Nanobody substitutions against a Paenibacillus NtrC family response regulator

The target is a DNA-binding NtrC family response regulator from Paenibacillus.

Target sequence: MNAKRTMLVIDDQHGIRMLMHKTFTEMGFNVLLAENGRKGITLFTEASPDIVLLDIKFPGGLDGIETLQELMTLNPRAKVIMMTSYEDHYEECMALGAVDYLEKPFDLEDLKERVERYSASGVQ

Starting nanobody, numbered sequentially along the chain: EVQLVESGGGVVQPGRSLRLSCAASGFTLSDYIVHWVRQAPGKGLEWIGNIRFDGRTYYNPSLKSLVTISRDDSTNTLYLQMNSLRAEDTAIYYCARGIVGLVVPLFSRDGYYWGKGTLVTVSS

Computed backbone of the complex, before any changes:
Amino acid sequence: MNAKRTMLVIDDQHGIRMLMHKTFTEMGFNVLLAENGRKGITLFTEASPDIVLLDIKFPGGLDGIETLQELMTLNPRAKVIMMTSYEDHYEECMALGAVDYLEKPFDLEDLKERVERYSASGVQ
Amino acid sequence: EVQLVESGGGVVQPGRSLRLSCAASGFTLSDYIVHWVRQAPGKGLEWIGNIRFDGRTYYNPSLKSLVTISRDDSTNTLYLQMNSLRAEDTAIYYCARGIVGLVVPLFSRDGYYWGKGTLVTVSS
Repeated sequence: MNAKRTMLVIDDQHGIRMLMHKTFTEMGFNVLLAENGRKGITLFTEASPDIVLLDIKFPGGLDGIETLQELMTLNPRAKVIMMTSYEDHYEECMALGAVDYLEKPFDLEDLKERVERYSASGVQ
Repeated sequence: EVQLVESGGGVVQPGRSLRLSCAASGFTLSDYIVHWVRQAPGKGLEWIGNIRFDGRTYYNPSLKSLVTISRDDSTNTLYLQMNSLRAEDTAIYYCARGIVGLVVPLFSRDGYYWGKGTLVTVSS
């Protein structure tokens, strides 16, 4: 029996966190939710997730770019998909090591495909 | 000792192609994200792209159609193929690898292992 893949969602929007939880639980993931970067880093350290969905902008505190940098420092092989509503940070995110960059609003089916591509066993 | 040595630069005519090499020692290229970065005269650093552990490549969108990054694991060598070269591509080209465990500004002098660079001059 294969272990469930773990997803960590770091996003300050409750609706997004709930949508991701429902969607990826139905796809067989163990889904962890964090409303800010600091909680996200804690859960990342504790759970070693197979994939991370990370929003770039949060109100207050450590922002998503800083959070990405911390995650990549903790595990340079981490698979992080960046999500954003506001600013073009593509070069910065990809240079820091994110595997993908999506603008909100995004097509949910497209996101599902990307998640499967990056979190599949044996895919580097 | 981690070392990166770029080569393949020189004077080329506009419209021509050129392949740069980055020989790595002291680490295995396929264990890290490794970047190509350039600096044109009087300008700041410009990220060209990188290659991840799994061989996936990511590019600066303004350069994506002009460059290709590849890696030869048997020789531990990174390559940058540049096509349709223009005068604005005149620059010193570097390969760079982040230092694990440091949270530092992107492409900071002290946060990365840098090669000495190889000069490409595009001139008719």

All structures and binding outcomes here are computed, and none has been tested experimentally.

Candidate 1. The I33W/F53E variant is predicted to bind the target worse than the starting nanobody, our first baseline. It puts a bulky indole in CDR1 and trades an aromatic ring in CDR2 for a negative charge. Neither design can be placed reliably on the target, so contacts cannot explain the drop.

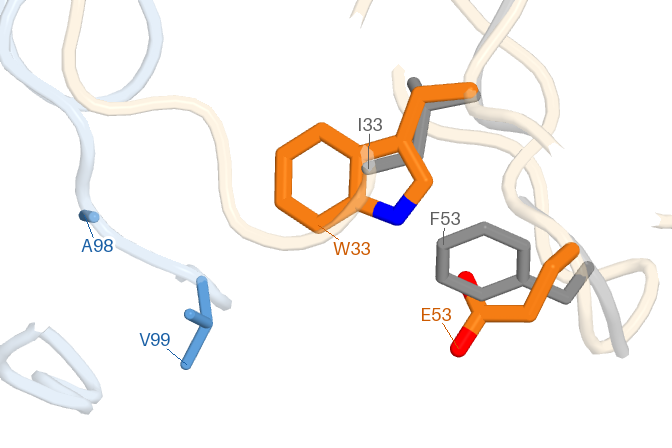
I33W/F53E near target A98 and V99, with old side chains in gray, new ones in orange and target residues in blue. Dashes in these pictures mark polar contacts in a single prediction; the discussion ignores those that don't recur across predictions.

Candidate 2. The binder with I33S/F107Q is expected to bind less avidly than the baseline. Hydrophobic side chains in CDR1 and CDR3 both become polar, which may leave less surface worth burying. That is only an inference, since the binding mode is uncertain before and after.

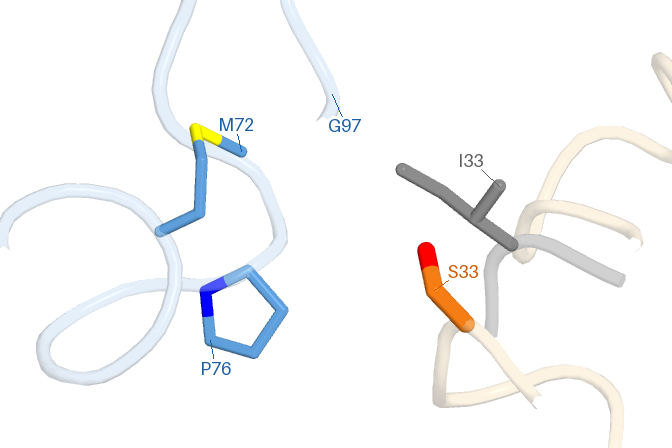
I33S with target M72, P76 and G97.

Candidate 3. Y58D/V100Y likely makes the nanobody a looser binder, going by the prediction. CDR2 gives up a tyrosine for a short acid, while CDR3 gains a tyrosine. No dependable pose emerges, and the two effects cannot be separated.

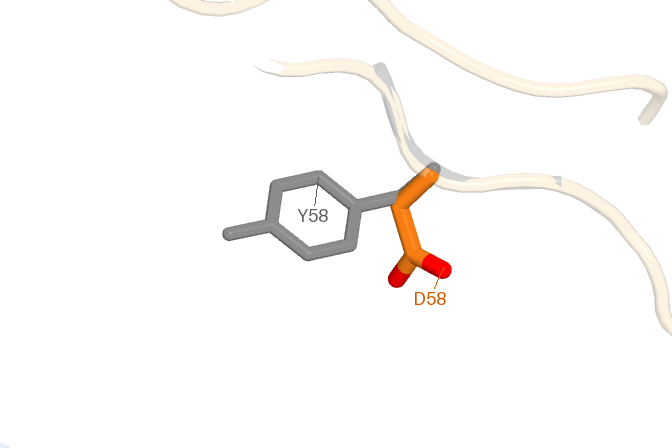
Y58D, with no target residue close enough to draw.

Candidate 4. Predicted binding after D54Q/Y59W is reduced. Both substitutions are in CDR2, one removing a charge and the other enlarging a ring. The nanobody's placement remains unresolved, leaving no structural explanation.

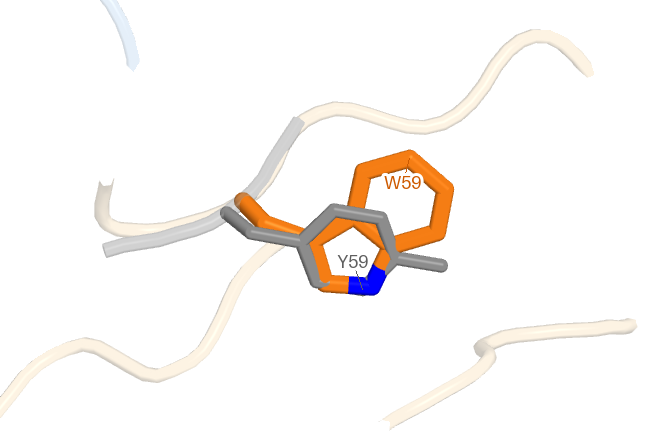
Y59W, with no target residue within drawing range.

Candidate 5. With F53Y/R56T, the modelled binder underperforms the baseline. In CDR2, position 53 gains a hydroxyl, and a long, positive side chain at 56 becomes short and neutral. There are still no trustworthy contacts to compare, and the starting sequence stays the baseline.

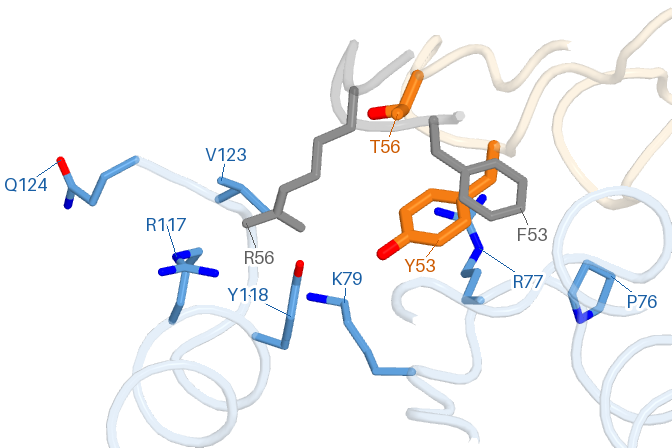
F53Y/R56T among target residues including P76, R77, K79, R117 and Y118.

Candidate 6. Following F53I/G98K, the target is predicted to be bound better than by the baseline. The nanobody now has a well-defined pose: I53 in CDR2 rests against target P76 and R77, and K98 in CDR3 lies against target Q69, on a helix. Isoleucine suits a proline ring and the aliphatic stem of an arginine, while lysine supplies reach that glycine lacks. Either could account for the gain, and both are carried forward.

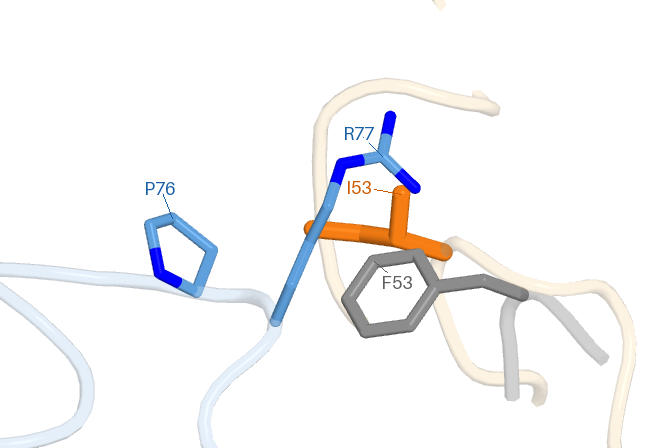
F53I beside target P76 and R77.

Candidate 7. The Y58L/F107L variant is predicted to bind far worse than the baseline. Beforehand, binder Y58 sits against target M94 and V99, and binder F107 just grazes target A95. With the leucines, the pose becomes unreliable. Both positions stay hydrophobic, so ring size or shape may matter. Y58 is the likelier culprit given its firmer contact, but it is not changed alone.

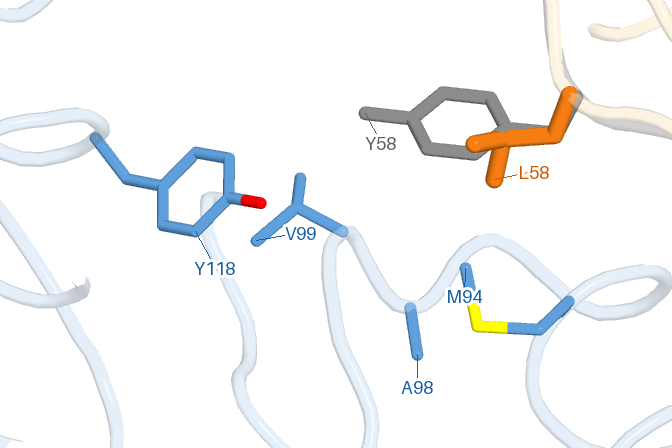
Y58L with target M94, A98, V99 and Y118.

Candidate 8. The binder with S30E/Y58E is expected to bind much less avidly than the baseline. S30 in CDR1 has no consistent contact to lose, whereas Y58 covers target M94 and V99. A carboxylate is a poor partner for those nonpolar side chains, which could explain why no convincing pose remains. A contribution from E30 cannot be excluded.

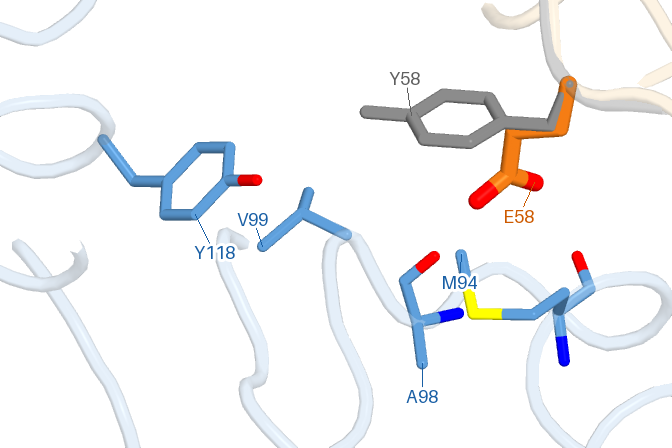
Y58E with target M94, A98, V99 and Y118.

Candidate 9. N50L/R52I likely makes a far looser binder, according to the modelling. In the baseline, these CDR2 residues hydrogen-bond to the target's backbone, N50 at M94 and A95, and R52 at G97 and A98. R52 also leans on target G97. Leucine and isoleucine side chains cannot make such bonds, and the variant has no settled pose. This stretch, where a target helix runs into a loop, seems to need polar partners.

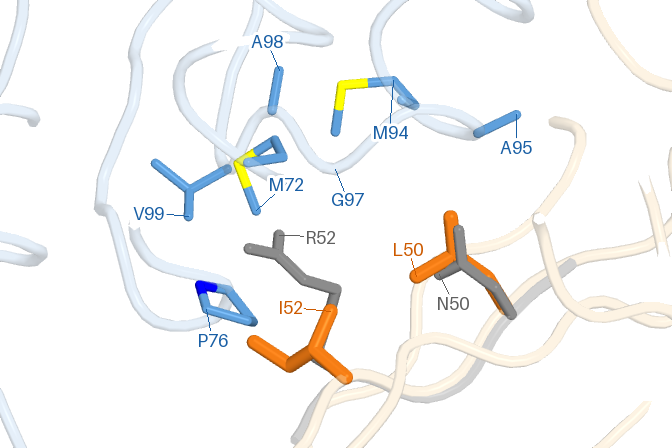
N50L/R52I with target residues including M94, A95, G97 and A98.

Candidate 10. Predicted binding after I33M is greatly improved. In CDR1, I33 only brushes target M72, A95, L96 and G97, while M33 settles onto G97. Glycine leaves its backbone accessible, and a longer, unbranched side chain may reach it more easily.

Elsewhere, binder L102 gains a backbone hydrogen bond to target T73, and binder V103 comes against that same threonine. Binder N50 loses its bond to target A95, and binder I53 and K98 lose their packing against target P76 and Q69, respectively. The credit belongs to this single substitution, though it may act partly through those adjustments. M33 joins the baseline.

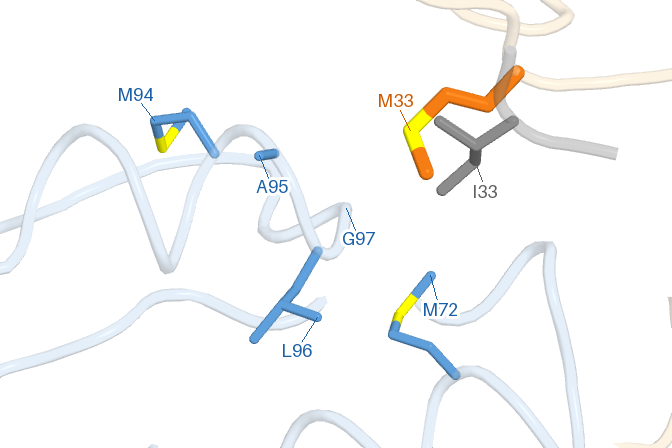
I33M with target M72, M94, A95, L96 and G97.

Candidate 11. With I53Y/L102D, the modelled binder outperforms the baseline. Y53 keeps the contact with target R77, and an aromatic face is a good match for arginine. In CDR3, D102 only skims target T73, and the hydrogen bonds to T73 from the backbone at 102 and from binder K98 disappear. The contacts do not clearly explain the gain, and tyrosine at 53 did not bring success in the different setting of candidate 5. Both substitutions are kept, alongside M33 and K98.

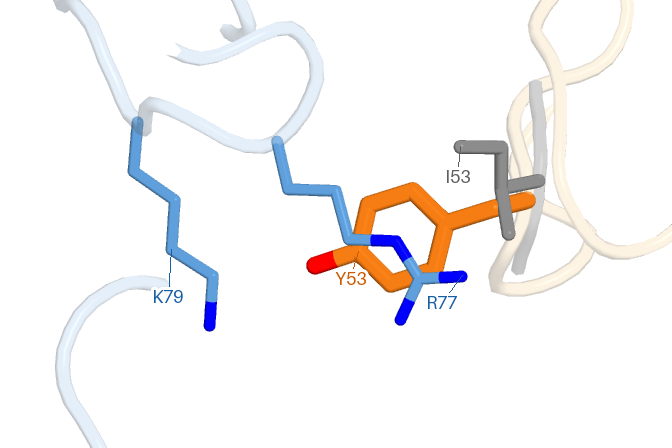
I53Y beside target R77 and K79.

Candidate 12. Following M33S/R56I, the target is predicted to be bound far worse than by the baseline. Binder M33 had covered target G97, and binder R56 had rested on target Y118. The variant can no longer be placed with confidence. Serine is probably too short to do methionine's job, although the branched isoleucine at 56 could also be harmful.

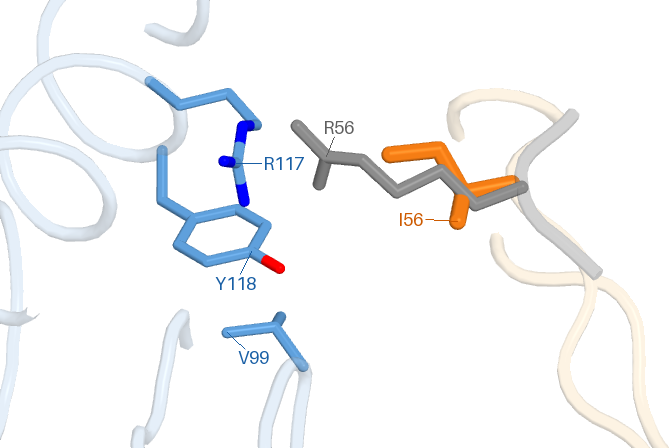
R56I with target V99, R117 and Y118.

Candidate 13. The V103Q variant is predicted to bind far worse than the baseline. V103 in CDR3 nestles against target Q69, E70 and T73, and with glutamine the pose becomes uncertain. Those helix residues are polar, but their carbon atoms still offer a packing surface. A compact valine apparently fits it better than a longer, flexible amide.

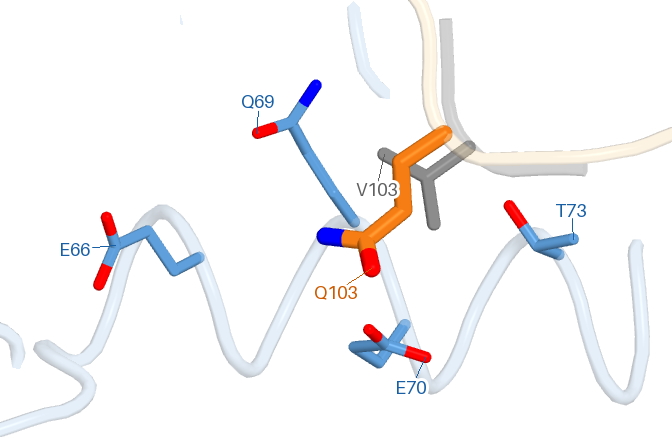
V103Q with target E66, Q69, E70 and T73.

Candidate 14. The binder with K98E is expected to bind much less avidly than the baseline. K98 makes only glancing contact with target T73, yet reversing its charge leaves no reliable pose. So light a contact does not explain the loss. Repulsion from the site's acidic residues or a change in CDR3 shape are possibilities.

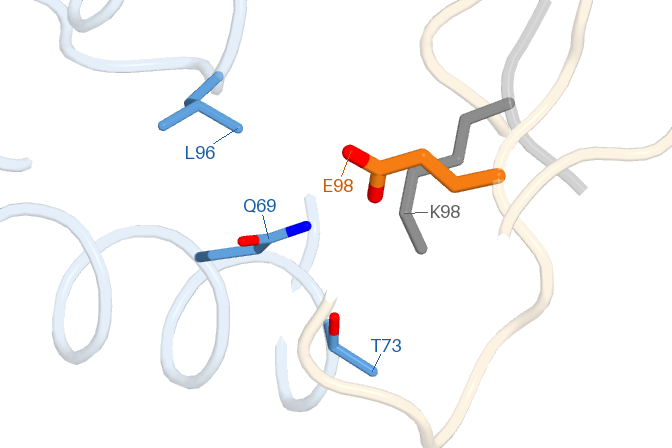
K98E with target Q69, T73 and L96.

Candidate 15. R56S likely makes the binder neither tighter nor looser, as modelled. R56 lies against target Y118, while serine makes no lasting contact, so that interaction appears dispensable. This points toward M33S as the problem in candidate 12, though isoleucine at 56 need not behave like serine. The baseline keeps R56.

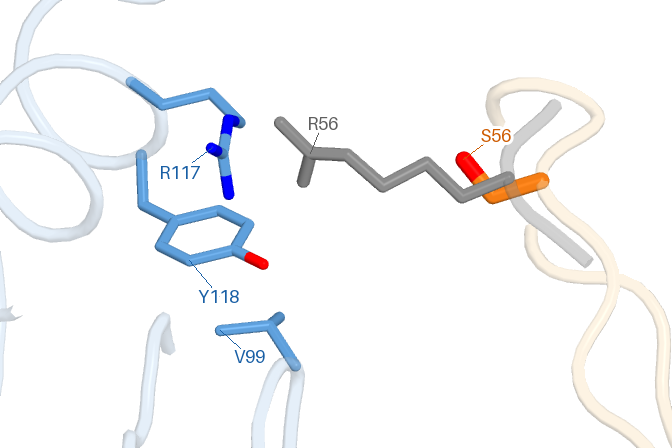
R56S with target V99, R117 and Y118.

Candidate 16. Predicted binding after D102E is sharply reduced. The extra methylene moves this residue's faint contact from target T73 to target E70, and the pose shifts. Binder M33 slides from target G97 to L96, and binder H35 and W47 lose their packing against target A95 and E91, respectively. Binder N50 regains its bond to the target's A95 backbone and Y53 reaches target P76, evidently without compensating. One plausible cause is that the longer acid comes too near the like charge of E70.

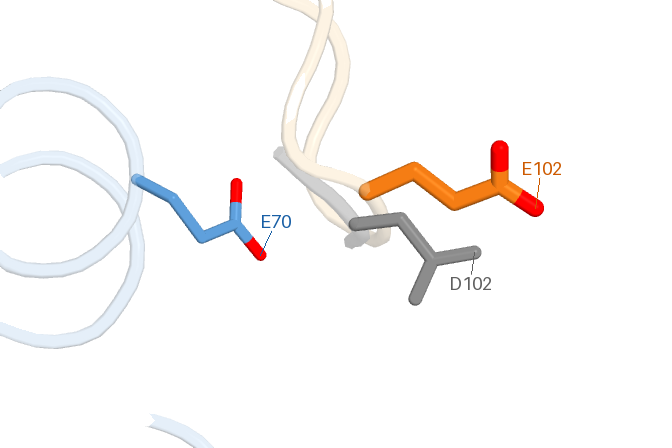
D102E near target E70.

Candidate 17. With R56Y/Y58N, the modelled binder underperforms the baseline by a wide margin. Y56 still meets target Y118. N58 keeps contact with target M94 but loses both the packing against target V99 and the hydrogen bond to its backbone. Nearby, binder R52 lifts off target G97 and loses its bonds to the backbone of target M94 and A98, while binder Y53 gains one to the backbone of target R77. Since position 56 tolerates serine, losing Y58 is the likelier cause, though the new ring at 56 may contribute.

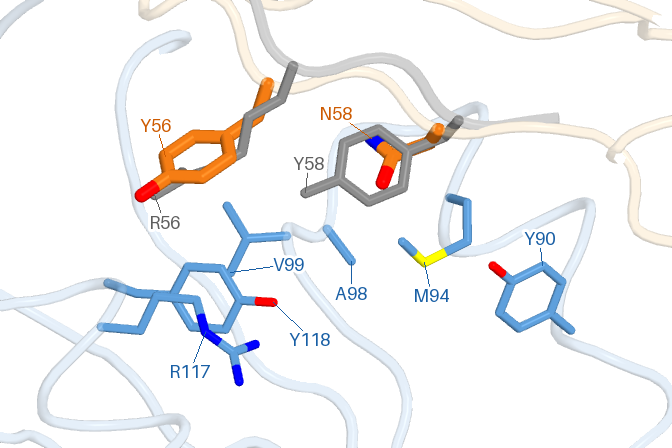
R56Y/Y58N with target Y90, M94, A98, V99, R117 and Y118.

Candidate 18. Following D31Q/K98H, the target is predicted to be bound far worse than by the baseline. D31 in CDR1 forms a salt bridge with target R77, whereas neutral Q31 merely brushes target P76. H98 engages more than lysine did, lying against target Q69, E70 and T73 and hydrogen-bonding to E70 and T73. However, the pose shifts, with the same changes at binder M33, H35, W47, N50 and Y53 as in candidate 16. The new contacts apparently do not repay that shift and the lost salt bridge, and either substitution could be responsible.

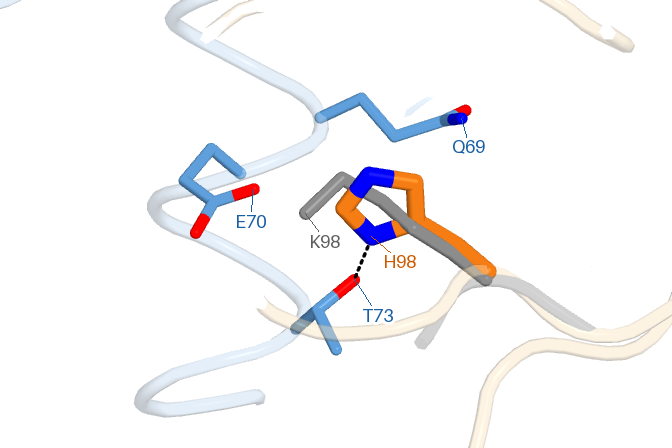
K98H with target Q69, E70 and T73.

The best design overall is candidate 11, which carries I33M/F53Y/G98K/L102D relative to the start. It has a confidently modelled interface and is predicted to bind far better than the starting nanobody.

Its sequence: EVQLVESGGGVVQPGRSLRLSCAASGFTLSDYMVHWVRQAPGKGLEWIGNIRYDGRTYYNPSLKSLVTISRDDSTNTLYLQMNSLRAEDTAIYYCARKIVGDVVPLFSRDGYYWGKGTLVTVSS

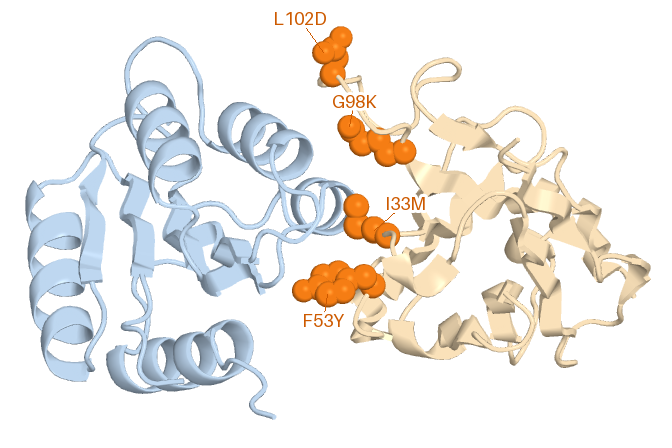
The final complex, with the target in pale blue, the binder in pale orange and the side chains that differ from the start as orange spheres.

The predictions favor a binder that covers target residues 90 to 99 with close packing and hydrogen bonds to the backbone. The clearest gain comes from a long, flexible, nonpolar methionine at binder position 33, over target G97. Hydrogen-bonding side chains at 50 and 52 and a tyrosine at 58, against target M94 and V99, also look important, though that evidence comes from paired substitutions. Binder H35, L106 and F107 and framework residues W47, N60 and P61 complete this patch, but none is tested alone.

On either side, the predictions favor a compact hydrophobic residue at binder 103 against target Q69, E70 and T73, and, less certainly, an acid at 31 and a tyrosine at 53 around target R77. Lysine at 98 and aspartate at 102 are worth keeping despite their light contacts, while position 56 accepts serine. The changes to avoid are glutamate at 98 or 102, glutamine at 103 and, probably, serine at 33, aliphatic residues at 50 and 52, and loss of the ring at 58.